The target is a TlpA disulfide reductase family protein from Blastococcus, possibly a single domain of it. Its binding site centers on a loop running from Ala114 to Pro119, flanked by Trp52, Cys53, Glu82, Lys107, Leu110, Ile135 and Gln137.

Target sequence: MAGCDSFSADGEAVDGGKALPALQLPCLVGDQDVPLGDLGGRPVLLNLWASWCAPCREEMPLLQAAYEGNGDRVGFLGVITEDTRSAAASLLADLDVTYAHVVDQDKELLTELAAPGLPVTLAVAADGRILDRQIGQASATRLDELVSVLVEDAARTP

Starting 63-residue minibinder: DKIKENKKIIDEIIEKYPDYKEFLIEQAENGSAKGFSPSPSAIKEFNKFVKAYKELKELEAQQ

Folding the sequences together gives this model.
């Protein structure tokens, strides 16, 4: 399972529009905190989930496949919320999910998004703008659309 | 009275969760919402919505 090294803070603050909240969340692997307000200057597909969430578990292989096909162009970041580290880590191992994860232990992100349930998947531009979101379980086609939005925005915003 | 009370509860919960109206209604009508799992921290609000929605539906059907 990947650590969070590729999400090191060194970018610019978001200037306007709808943006990812400026939270610091601990990486699942190691001691690093990831600043959600500055994800290292690349587009990110961000997925909030919990191990008790059946539709989250059902979509996770599709997220992994999208990561395997697009991980060089788009960051993938899982956000474990309303769950324990051990239960979440066990599921990731069982499903062979390999992209980086952070832990929303106090439900800070879930609350900021006004999300009463899971899953939620966000297309986050390199500058931190939320370009699109999938509420509820995503299809493979929907994940391709979210990736395409991020890739197209990155091409227009060098 | 009761119709107004239930409409107010429904409207307040939808305003708190503006992108989740369809999941809330599906939960109330079908007992579950496909592709969506309510969080433990929001389960009381989901149950309150379901109760208000069903009561409103019943009261409107009596008219």
């Amino acid at each position: 399972m990947a650590g969070c090294d590729s999400f090191s803070a060194d970018g610019e603050a978001v200037d306007g529009g709808k943006a990812l909240p400026a939270l610091q969340l601990p990486c699942l692997v190691g001691d690093q905190d990831v600043p959600l307000g500055d994800l290292g200057g690349r587009p990110v597909l961000l997925n909030l989930w919990a191990s008790w969430c059946a539709p989250c578990r059902e979509e996770m292989p599709l997220l992994q496949a999208a990561y395997e096909g697009n991980g060089d162009r788009v960051g993938f970041l899982g956000v474990i919320t309303e769950d324990t580290r051990s239960a979440a880590a066990s599921l990731l191992a069982d499903l062979d999910v390999t992209y980086a994860h952070v832990v929303d232990q106090d439900k800070e992100l879930l609350t900021e998004l006004a999300a009463p349930g899971l899953p939620v998947t966000l297309a986050v531009a390199a500058d931190g703008r939320i370009l699109d979101r999938q509420i509820g379980q995503a299809s493979a086609t929907r994940l391709d659309e979210l990736v395409s939005v991020l890739v197209e925005d990155a091409a227009r915003t060098p | 009275d009761k119709i107004k009370e239930n409409k107010k509860i429904i409207d307040e919960i939808i305003e708190k969760y503006p992108d989740y109206k369809e999941f809330l209604i599906e939960q109330a009508e079908n007992g579950s919402a496909k592709g969506f799992s309510p969080s433990p921290s929001a389960i009381k609000e989901f149950n309150k919505f379901v109760k208000a929605y069903k009561e409103l539906k019943e009261l409107e059907a009596q008219q």

All structures and outcomes here come from computational prediction rather than measurement. Each trial makes swaps in the binder and is compared with the reference, the best design so far.

## Trial 1

Q: What do K16Q in helix 1 and F36Y in the binder's long loop do?

A: They are predicted to be damaging. Position 16 only grazes target Ala114 either way. Binder Tyr36 gives up phenylalanine's contact with target Pro116, hydrogen-bonds to the Gly117 backbone and reaches Leu118 and Ile135. These added contacts leave the loss unexplained.

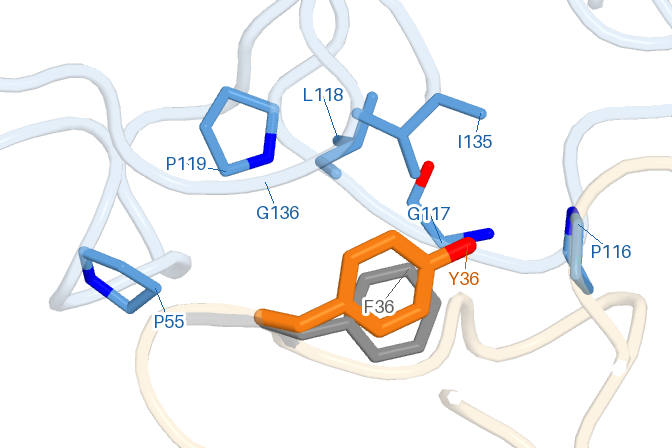
F36Y, with the old side chain gray, the new one orange, and target residues including Pro116, Gly117, Leu118 and Ile135 blue. Here and below, any dashes link polar atoms that lie close in one sampled model; the description keeps to bonds found in a majority of the models.

## Trial 2

Q: How does the binder fare with Y17W, just after helix 1, and Y20T in helix 2?

A: The result is a predicted loss. Binder Trp17 adds contact with target Ala115 while Thr20 loses it, and some hydrogen bonds to target Glu82 disappear. Threonine may cover target Pro116 and Ile135 less well than an aromatic ring.

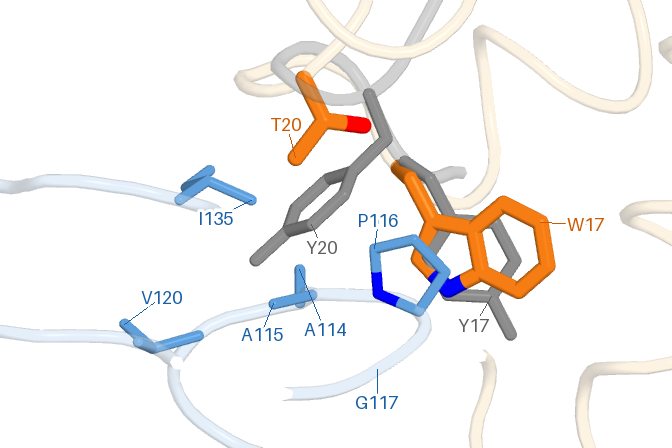
Y17W and Y20T beside target Ala114, Ala115, Pro116 and Ile135.

## Trial 3

Q: What follows from Q27I in helix 2 and S39A in the long loop?

A: A predicted gain follows, and both swaps enter the reference. Binder Ala39 loses serine's side-chain hydrogen bonds to target Glu82 and Pro116 but keeps its backbone bond to Pro116. Binder Pro40 now rests against Glu82. Position 27 has no stable target contact, so it could act through the binder's fold. Either swap may be responsible.

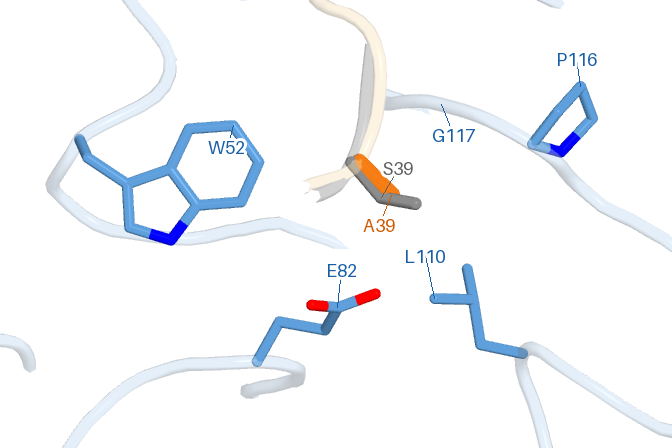
S39A among target Trp52, Glu82, Leu110 and Pro116.

## Trial 4

Q: What is the effect of D19W and F23L, both in helix 2?

A: They are predicted to be strongly damaging. Binder Trp19 extends beyond target Ile135 to Leu113, Leu122 and Arg133, but Leu23 hardly reaches Ile135, which phenylalanine covers. The wider contact may not compensate for losing that ring.

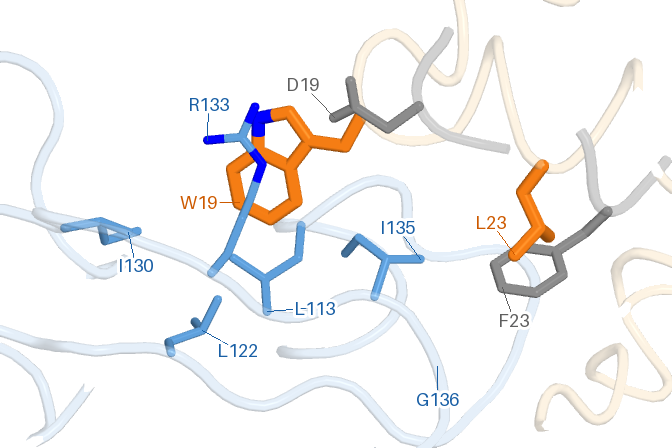
D19W and F23L near target Leu113, Leu122, Arg133 and Ile135.

## Trial 5

Q: How do the loop swaps S37W and P40S turn out?

A: They bring a large predicted loss. Binder Trp37 keeps serine's contacts and adds target Trp52. Binder Ser40 leaves Trp52 and hydrogen-bonds to target Glu82, while binder Ser41 loses its own bond there. Added bulk and the removal of a rigid proline may both unsettle the loop.

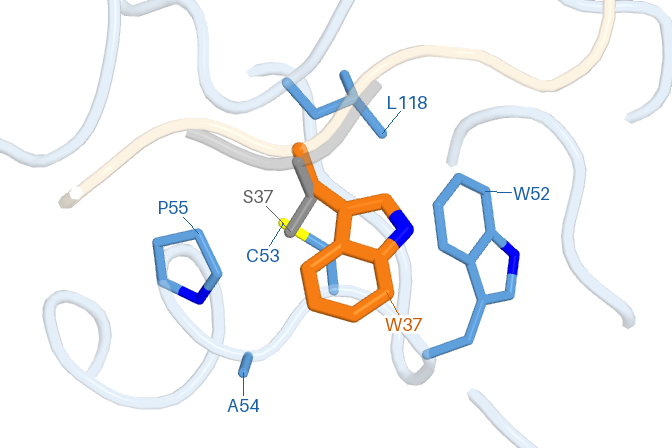
S37W beside target Trp52, Cys53, Pro55 and Leu118.

## Trial 6

Q: What happens when P38I and P40L replace the loop's prolines?

A: The pair is predicted to be damaging. Position 38 still only skims the target, and binder Leu40 still meets target Trp52, but binder Phe46 loses target Pro116. Proline restricts backbone motion, so these positions may matter for loop shape.

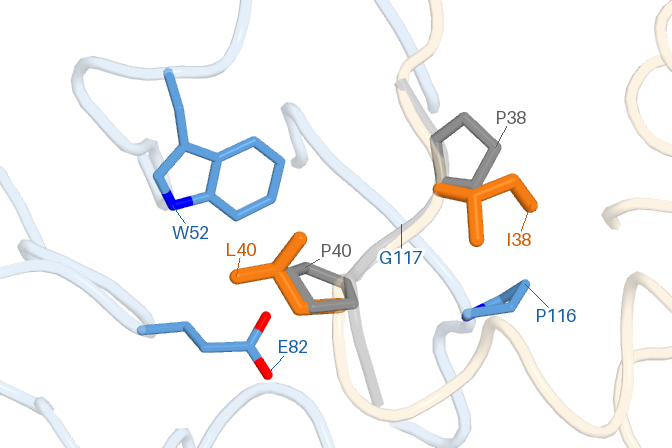
P38I and P40L near target Trp52, Glu82, Pro116 and Gly117.

## Trial 7

Q: What comes of K16Y in helix 1 with F46A in helix 3?

A: The design shows a predicted loss. Binder Tyr16, like lysine, only brushes target Ala114, while Ala46 lacks phenylalanine's contact with target Pro116. That missing nonpolar cover is the likelier cause, apparently outweighing a new salt bridge from binder Asp19 to target Arg133.

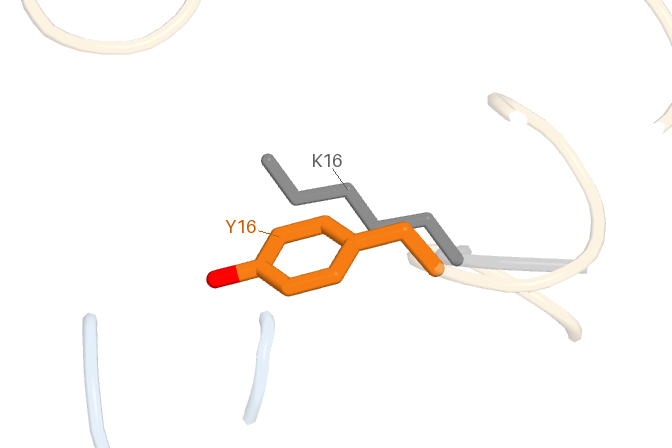
K16Y, with no target residue close enough to be drawn.

## Trial 8

Q: How does the loop respond to A39F and P40T?

A: These swaps are predicted to be damaging. Binder Phe39 keeps the backbone bond to target Pro116 and touches a broad patch including Trp52, Leu110 and Leu118. However, binder Thr40 loses proline's contacts, and binder Ser41 loses its bond to target Glu82. The large ring may displace its neighbors.

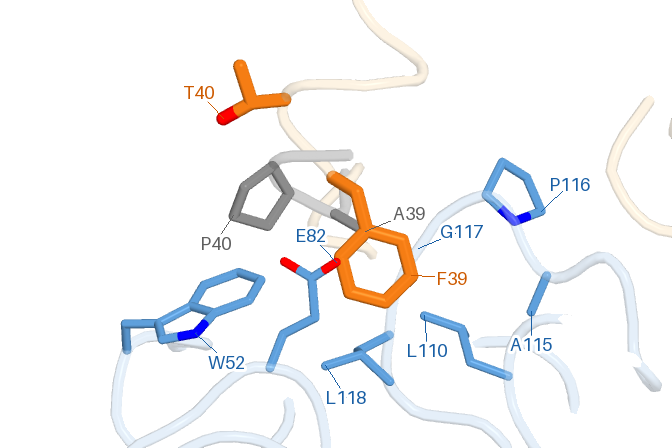
A39F and P40T among target Trp52, Glu82, Leu110, Pro116 and Leu118.

## Trial 9

Q: What do F23R in helix 2 and S41D in the loop produce?

A: They produce a large predicted loss. Binder Arg23 trades nonpolar contact with target Ile135 for a hydrogen bond to its backbone. Binder Asp41 forms a salt bridge with target Lys107, but puts a negative charge beside Glu82 in place of a hydrogen bond. Repulsion and lost packing may both contribute.

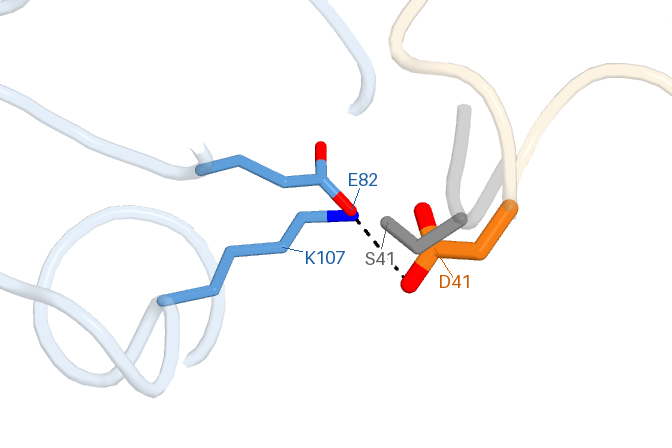
S41D with target Glu82 and Lys107.

## Trial 10

Q: Where do the loop swaps G35S and A42N leave the design?

A: They are predicted to be tolerated, with little change, and the reference stays. Binder Ser35 keeps glycine's backbone bond to target Gln137 and also rests against it. Binder Asn42 exchanges packing against target Pro116 for hydrogen bonds to its backbone and to Lys107, possibly an even trade.

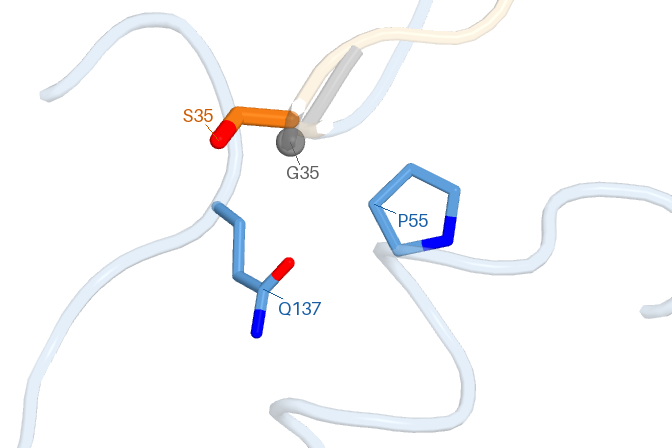
G35S near target Pro55 and Gln137.

## Trial 11

Q: What is the outcome of S41L and A42I in the loop?

A: The predicted loss is large. Binder Leu41 bonds to target Glu82 only through its backbone, while Ile42 touches target Pro116 as alanine does. Replacing a hydroxyl with a nonpolar group beside a charged residue is a plausible cost.

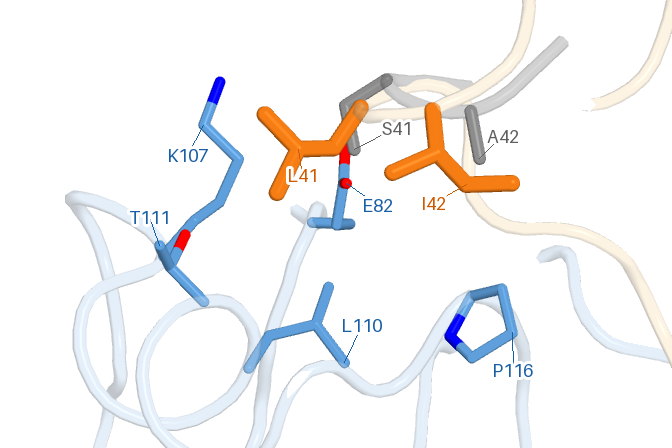
S41L and A42I near target Glu82, Lys107, Leu110 and Pro116.

## Trial 12

Q: What about S41P and A42V at the same positions?

A: They are predicted to be strongly damaging. Binder Pro41 touches target Glu82 and Lys107 but has neither a hydroxyl nor a backbone NH to donate a hydrogen bond. Binder Val42 retains contact with target Pro116. The lost bond probably matters, though valine's branching near the backbone could too.

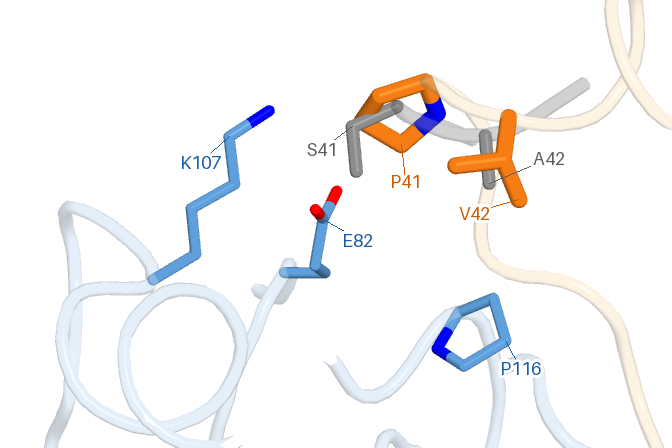
S41P and A42V beside target Glu82, Lys107 and Pro116.

## Trial 13

Q: How do L24F in helix 2 and A42F in the loop fare?

A: They are predicted to be advantageous, and both join the reference. Binder Phe24 reaches target Pro116, where leucine has no stable contact. Binder Phe42 keeps Pro116 and adds target Leu110 and Ala115. The rings seem to enclose this nonpolar patch better, although binder Phe36 loses Pro116 and binder Ser37 loses target Pro55. Their separate contributions are unknown.

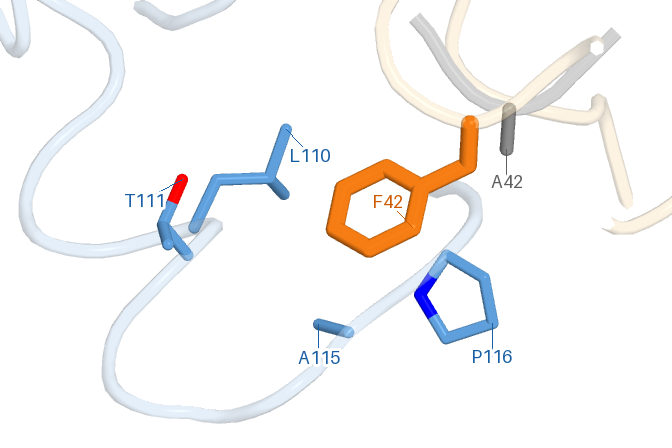
A42F with target Leu110, Thr111, Ala115 and Pro116.

## Trial 14

Q: What results from G35W and P38K in the loop?

A: A large predicted loss results. In the reference, binder Gly35 bonds to the backbone of target Gln137, and Pro38 makes only faint contact. The variant cannot be placed reliably, so crowding by tryptophan or a loosened loop is only a guess.

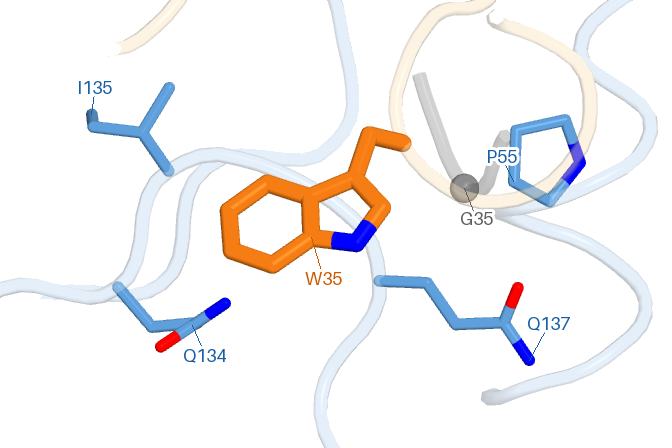
G35W near target Pro55, Ile135 and Gln137.

## Trial 15

Q: What do Y20P in helix 2 and F36N in the loop do?

A: They are predicted to be severely damaging. The swaps remove rings that lie against target Ala115, Pro116, Gly117 and Ile135, and proline may also disrupt the helix. The modelled complex is too uncertain to show new contacts.

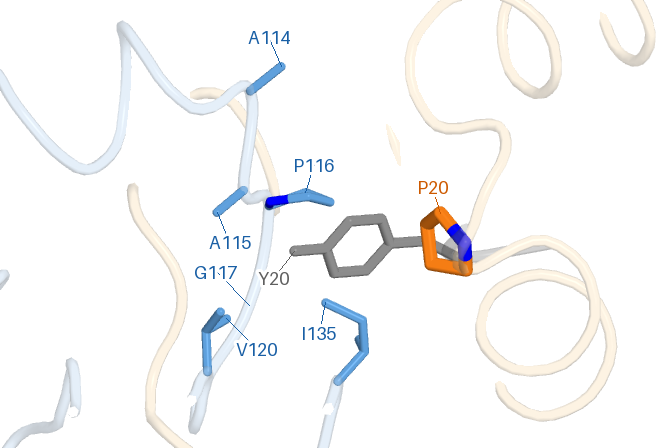
Y20P, laid onto the earlier design's pose, near target Ala115, Pro116 and Ile135.

## Trial 16

Q: How does the binder respond to I14L in helix 1 and A39P in the loop?

A: The outcome is a predicted loss. Position 14 has no stable target contact either way. Binder Pro39 touches target Trp52 instead of Glu82 and, lacking an NH, loses the backbone bond to Pro116. That bond is the likelier explanation.

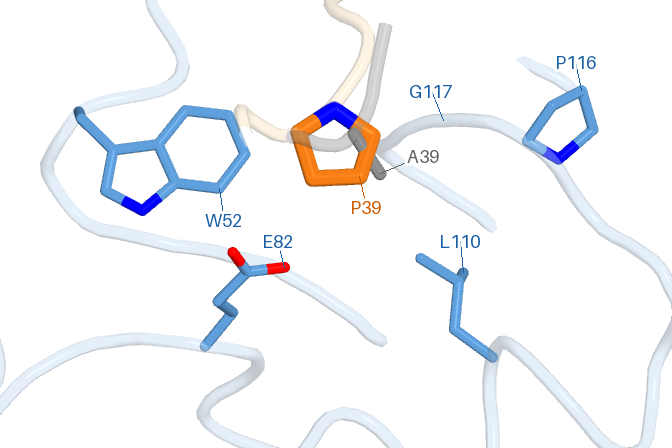
A39P among target Trp52, Glu82 and Pro116.

## The resulting design

The best design carries Q27I and S39A from trial 3 and L24F and A42F from trial 13, a large predicted gain over the start, with a confidently modelled interface.

Final sequence: DKIKENKKIIDEIIEKYPDYKEFFIEIAENGSAKGFSPAPSFIKEFNKFVKAYKELKELEAQQ

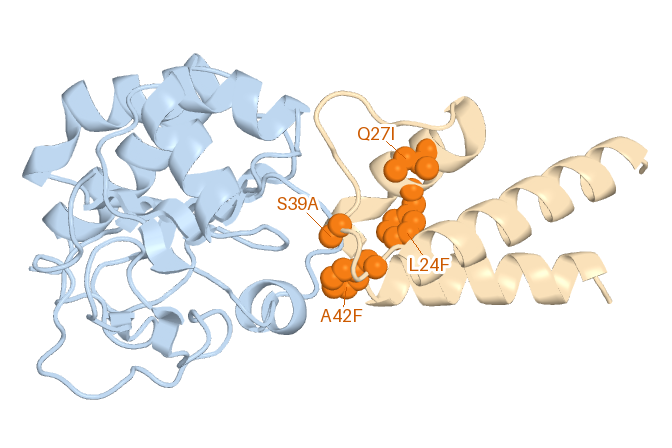
The final complex, with the target pale blue, the binder pale orange and side chains that differ from the start as orange spheres.

Because the swaps come in pairs, preferences at single positions are inferences. The predictions favor aromatic cover around target Pro116, supplied by binder Tyr17, Tyr20, Phe24, Phe42 and Phe46, with binder Tyr20 and Phe23 covering target Ile135. Binder Asp19 adds a salt bridge to target Arg133.

They also favor a loop whose backbone bonds at binder positions 35, 37 and 39 to target Gln137, Leu118 and Pro116, respectively. Small side chains suit these positions: glycine or serine at 35, serine at 37 and alanine at 39. Alongside them, binder Phe36 lies on target Gly117, binder Pro40 rests on target Trp52, and binder Ser41 offers a hydroxyl to target Glu82.

The predictions disfavor bulk at binder positions 35, 37 and 39, replacing the loop's prolines, adding proline at 20, 39 or 41, an acidic or nonpolar residue at 41, and removing the rings at 20, 23 or 46.